User: The target is the molybdopterin synthase sulfur carrier subunit from Halobacteria: MDVTVYGPLRAATEAKTVEVTVDGDTVGAVITAFVDAYPRAESQLVDEGGDLRPSVRVMVDGDSADRDERVPPDATIELFPAMRGG
The starting design is a 91-residue minibinder: GPTVTITLESGKVIEKSRSSFAPRIAGVTITRSGDTVSATATSKKGRTATKTYTDEVLREYGIENPENPDEEDADYAAMQAIMLLEYLENQ

Co-folded model of the target and the binder:
Amino acid sequence: MDVTVYGPLRAATEAKTVEVTVDGDTVGAVITAFVDAYPRAESQLVDEGGDLRPSVRVMVDGDSADRDERVPPDATIELFPAMRGG
Amino acid sequence: GPTVTITLESGKVIEKSRSSFAPRIAGVTITRSGDTVSATATSKKGRTATKTYTDEVLREYGIENPENPDEEDADYAAMQAIMLLEYLENQ
């Protein structure tokens, strides 16, 4: 499964797009697999309780998706941490 | 699927598949003034929202060439403006 990352997540992956092997078919399963592969990204994606931070957006095939939503096997996943600025 | 159009100051047009946003978003324009970049999203009803960033901040967020962003970096900035626009419309 291809995961495209933005902003500070690129420091953890050292690439714009990475392939992640996901055991499951939900957004939550994708996040778990991504953090397992790239543990430096954990604090940017999830809080201390393991919940997805409200400032993070997950896109499945270009549309916003919640943690419990199903992810098609061919989906393109995008992880958008918020940018501060302006 | 339905797309959002992102227009760069160079005139380059990027289309991104954003089916849930596209019916309400007229487009995004990305402009530069000195060492700052502004992304302005416009709704189909004519409301606008703008996010402005310095090159220094953009580099901190992993945008390596803010003067000449690739499609993914332009999309990242555009989505920040779109999200602000939707926040303002839903207040």
Where does it sit?

Advisor: It covers a strand surface bearing the target's Y6, R57, M59, E78 and F80, and reaches the neighboring loops and the tail around the target's M83. All structures and binding outcomes here are computed, not measured.

User: Identify the impact of S17->K + Y61->N on predicted binding strength.

Advisor: Predicted binding strength increases, so this candidate becomes the parent, the design that receives further substitutions. The binder's N61, in helix 1, gives up tyrosine's contacts with target G7 and P8 but keeps the packing on M83 and the hydrogen bond to R84's backbone. Binder V57 and L58 now reach the target's tail, perhaps because asparagine leaves room. Position 17 only grazes target G62 either way, and neither substitution is tested alone.

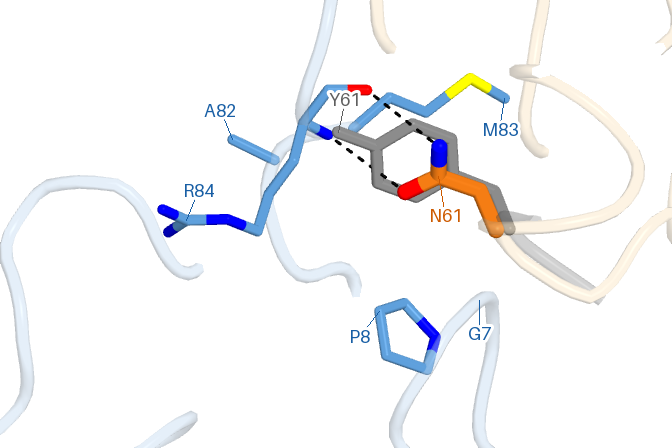
Y61->N, with the old side chain gray, the new one orange, and target G7, P8, M83 and R84 blue. Only one of the repeated predictions is pictured each time, with dashes for its possible hydrogen bonds; the text goes by what most predictions agree on, which may be fewer bonds.

User: Is S20->K + D70->M likely to make the binder stickier?

Advisor: No, it is predicted to be less sticky, and the parent stays. In the binder's loops, K20 keeps serine's hydrogen bonds to target D63 and S64, while M70 loses aspartate's salt bridge to target K16 and finds no lasting partner. Packing on target F80 also thins, so either loss may contribute.

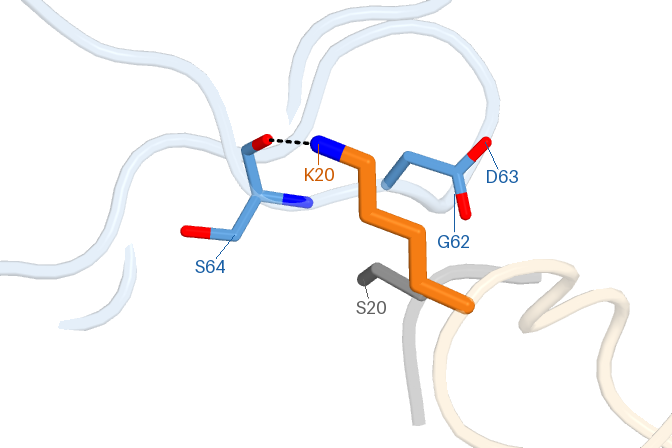
S20->K beside target G62, D63 and S64.

User: Does F21->E + D75->I improve predicted binding?

Advisor: Yes, predicted binding goes up, and both carry forward. In helix 2, binder D75 hydrogen-bonds to target Y6 but lies near the like-charged E78. I75 removes that repulsion and rests against the target's Y6 and F80 rings, while binder K16 replaces R18 as E78's salt-bridge partner. These gains plausibly outweigh losing the contact between binder F21 and target M59.

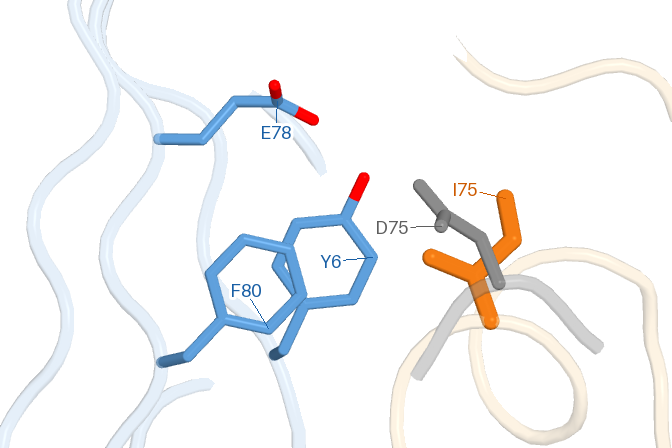
D75->I beside target Y6, E78 and F80.

User: What does K16->Q + L58->V do to modelled binding strength?

Advisor: Modelled binding strength drops sharply, so the parent stands. Neutral Q16 on the binder's strand 2 cannot keep the salt bridge to target E78, and the shorter V58 in helix 1 no longer reaches target M83. How the damage divides between the two is unclear.

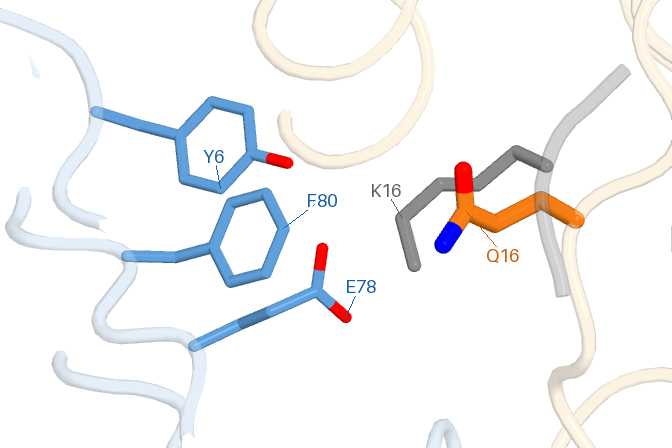
Binder K16->Q beside target Y6, E78 and F80.

User: Is E72->D likely to tighten binding?

Advisor: No, binding is predicted to be about unchanged, and the parent keeps E72. This helix 2 glutamate already touches target Y6 and pairs with target K16. Aspartate adds a salt bridge to target R10, but binder D70 loses its own, so the exchange may cancel out.

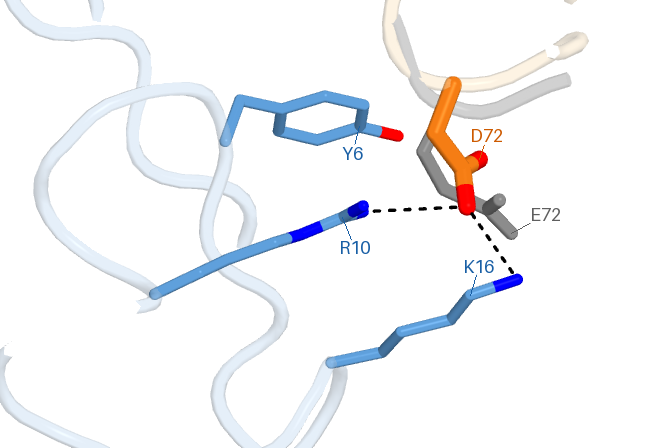
E72->D beside target Y6, R10 and K16.

User: Does Y76->R make the modelled binding better?

Advisor: No, modelled binding is far worse, and the candidate is dropped. From helix 2, binder Y76 nestles among target Y6, G7, P8, P81 and M83 and hydrogen-bonds to the backbone of P81 and A82. With arginine, the binder cannot be placed reliably. A flexible, charged side chain probably suits this largely nonpolar pocket poorly.

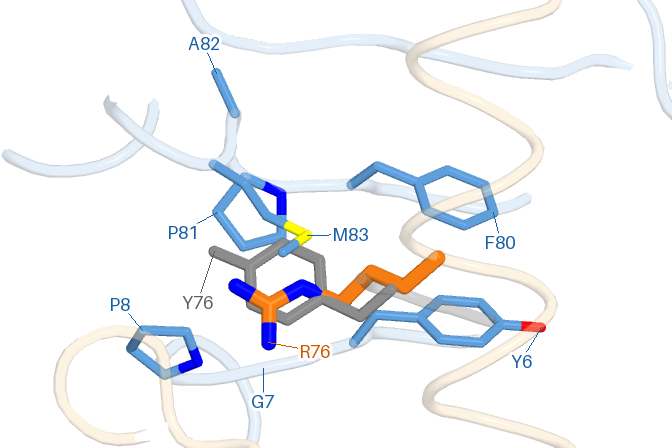
Y76->R among target Y6, G7, P8, P81, A82 and M83.

User: Identify the predicted impact of N61->W + Y76->R.

Advisor: Predicted binding strength decreases greatly, and the parent stays. There is again no dependable pose, so whether W61 keeps asparagine's contacts with target M83 and R84 is unknown. Y76->R alone causes a large drop, which shows only that tryptophan fails to rescue it.

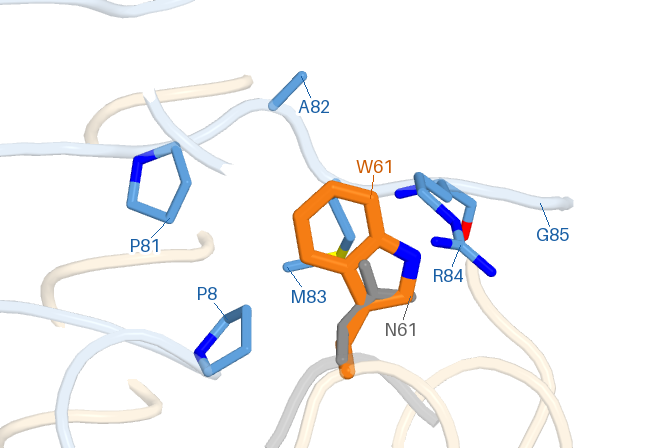
N61->W, laid onto the parent's pose, near target P8, M83, R84 and G85.

User: Is R18->M likely to make the binder stickier?

Advisor: Yes, it is predicted to be much stickier, and this is the new parent. The binder's loop residue R18 only brushes target G62, whereas methionine lies against target M59. Nearby, binder K17 gains a hydrogen bond to target D61's backbone, and binder E21 pairs with target R57 and hydrogen-bonds to S64. A nonpolar match for M59 seems to settle the whole loop, although binder D70 loses its bridge to target R10.

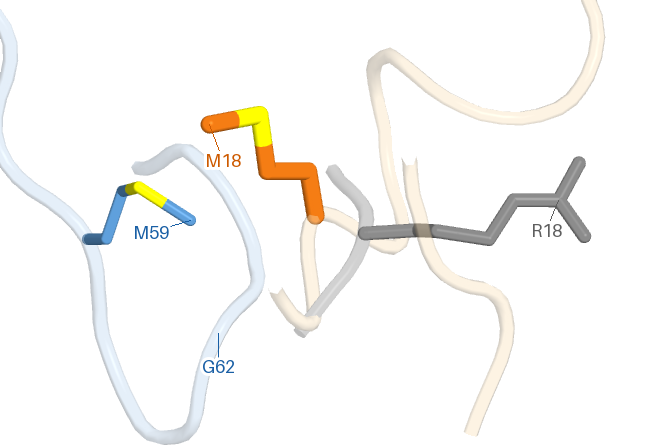
R18->M beside target M59 and G62.

User: Does K17->Y improve predicted binding?

Advisor: No, predicted binding stays about the same, and K17 remains. Tyrosine on strand 2 still touches target G62 but loses the hydrogen bond to D61. New hydrogen bonds from binder S19 to target G62 and D63 may compensate.

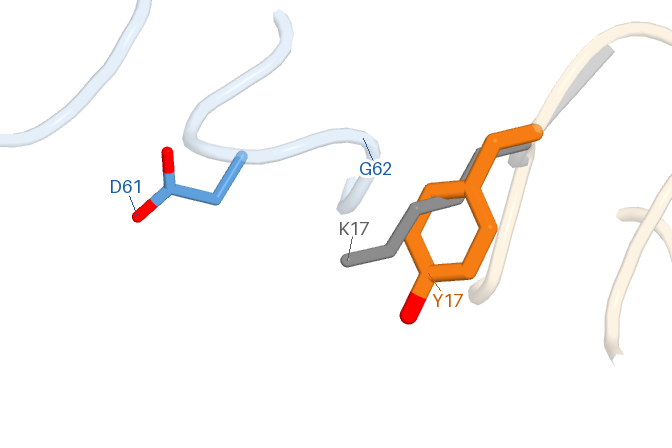
K17->Y beside target D61 and G62.

User: How does M18->R + Q80->F affect computed binding strength?

Advisor: Computed binding strength falls steeply, and neither is kept. Restoring arginine removes the packing on target M59 and loosens the loop's contacts with target D61 and G62. In helix 2, binder F80 touches target A82 and M83 but loses glutamine's hydrogen bond to M83's backbone. Reversing the earlier gain at 18 could explain the fall, so phenylalanine's own effect is uncertain.

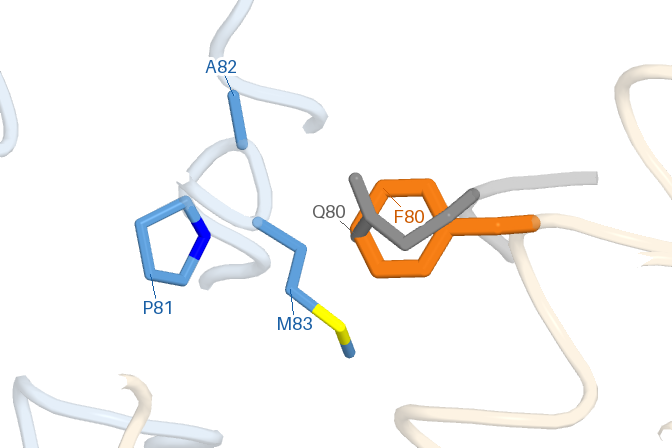
Q80->F beside target P81, A82 and M83.

User: Is Y53->R likely to strengthen binding?

Advisor: No, little change is predicted, and the parent keeps Y53. On strand 5, arginine gives up tyrosine's contact with target G86 but still leans on target M83. Its long carbon stem presumably stands in for the ring.

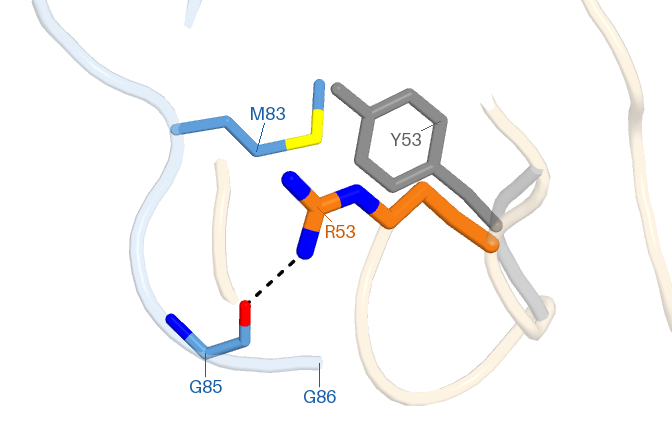
Y53->R beside target M83, G85 and G86.

User: Does V57->L make the modelled binding better?

Advisor: No, modelled binding is about level, so V57 stays. Leucine extends this helix 1 contact from target G85 to G86 as well, while binder Y53 loses G86. The contact appears simply to change hands.

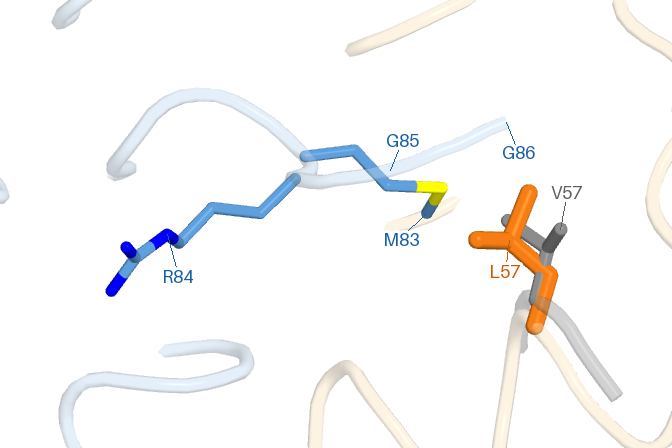
V57->L beside target M83, R84, G85 and G86.

User: Identify the predicted impact of E72->D on the current parent.

Advisor: Predicted binding strength increases, and D72 carries forward. Glutamate touches target R10 but forms a salt bridge only with target K16, whereas the shorter aspartate bridges both and stays against Y6. This parent has no bridge from binder D70 to R10 to lose, which may be why a previously neutral substitution now helps.

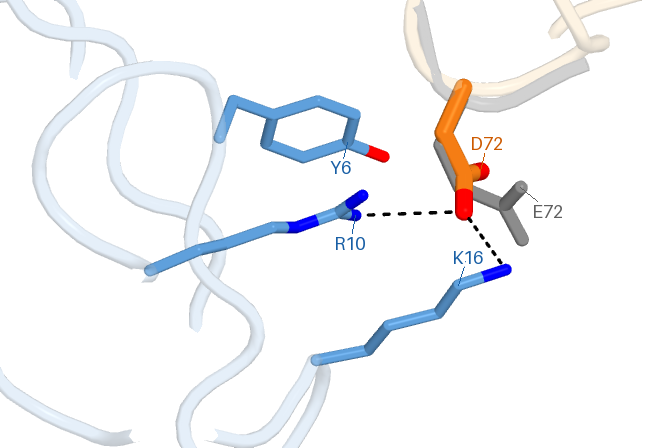
E72->D with target Y6, R10 and K16.

User: Is K17->H + E21->R likely to make the binder stickier?

Advisor: No, it is expected to be less sticky, and the parent stands. Binder H17 loses the hydrogen bond to target D61. Binder R21 still bonds to target S64, but its reversed charge cannot pair with R57. Binder M18 also slips off target M59, suggesting that the pair unsettles the loop.

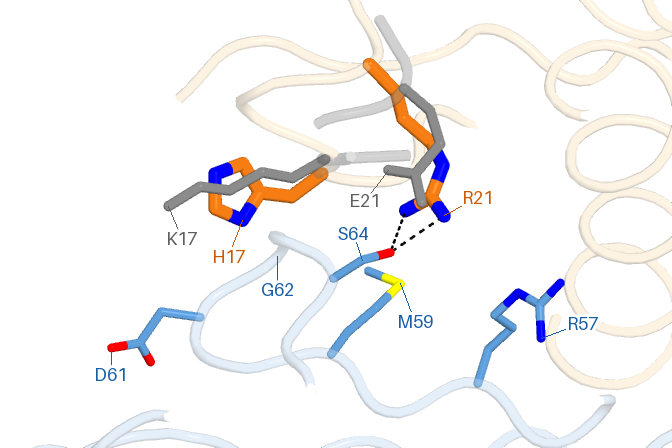
K17->H + E21->R beside target R57, M59, D61, G62 and S64.

User: Does Y53->T + D70->Y improve predicted binding?

Advisor: No, predicted binding is far worse, with no trustworthy placement, and the candidate is set aside. In the parent, Y53 rests on target M83 and D70 hardly reaches target K16. Threonine may be too short, or tyrosine too bulky for the loop, but the contacts do not settle the cause.

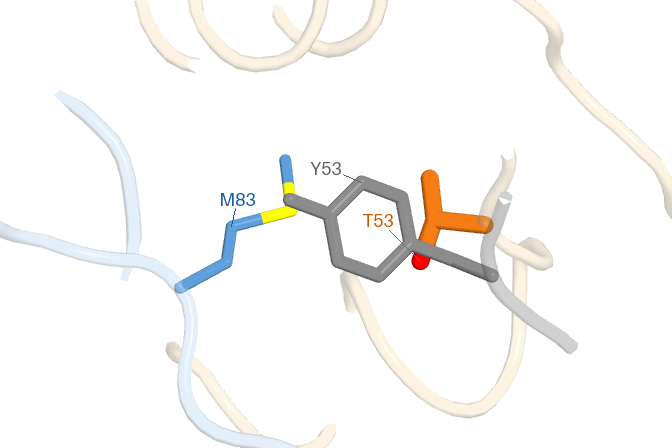
Y53->T, laid onto the parent's pose, beside target M83.

User: What does Y76->K do to computed binding strength?

Advisor: Computed binding strength decreases greatly, so Y76 stays. Like arginine, lysine leaves the binder's position uncertain. Both results suggest that the pocket between target P8 and P81 prefers tyrosine's flat ring and hydroxyl to a positive charge.

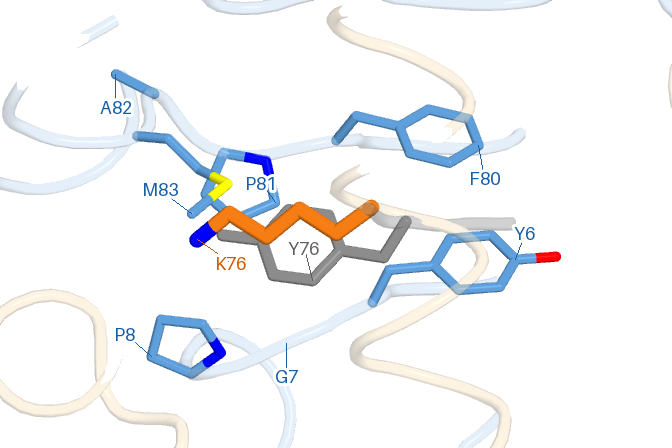
Y76->K among target Y6, G7, P8, P81, A82 and M83.

User: Which candidate is best overall?

Advisor: The one carrying S17->K + R18->M + F21->E + Y61->N + E72->D + D75->I. It is predicted to bind far better than the start, with a confidently modelled interface.
Its sequence is: GPTVTITLESGKVIEKKMSSEAPRIAGVTITRSGDTVSATATSKKGRTATKTYTDEVLRENGIENPENPDEDDAIYAAMQAIMLLEYLENQ

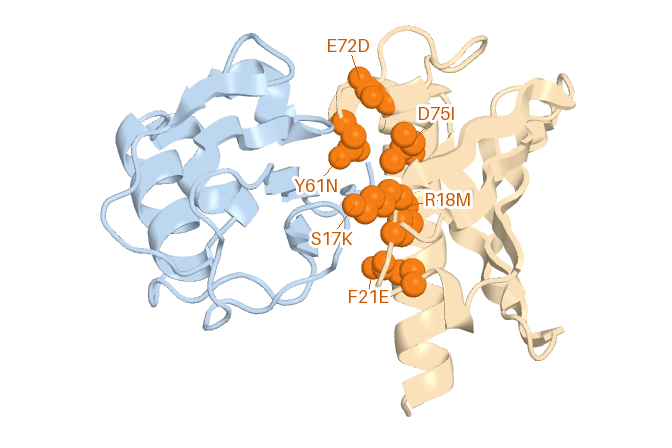
The final complex, with the target pale blue, the binder pale orange, and side chains that differ from the start as orange spheres.

User: What does this target want from a binder?

Advisor: The predictions favor a helix 2 with tyrosine at 76 for the pocket, a nonpolar residue such as I75 against target Y6 and F80, and a short acid at 72 between target R10 and K16. They also favor methionine at 18 against target M59, flanked by binder K16 and E21 to pair with target E78 and R57. Binder Y53, L58, N61 and Q80 surround target M83, the last two hydrogen-bonding to the tail's backbone. Single substitutions support the choices at 18, 72 and 76, while the rest are inferred from contacts and paired changes.

The predictions argue most clearly against a positive charge at 76 or arginine at 18. Less certainly, they disfavor an acid at 75, shortening the side chains at 53 and 58, and breaking the charge pairs at 16 and 21. Y17, R53 and L57 are each tolerated, but trading one peripheral contact for another brings no predicted gain.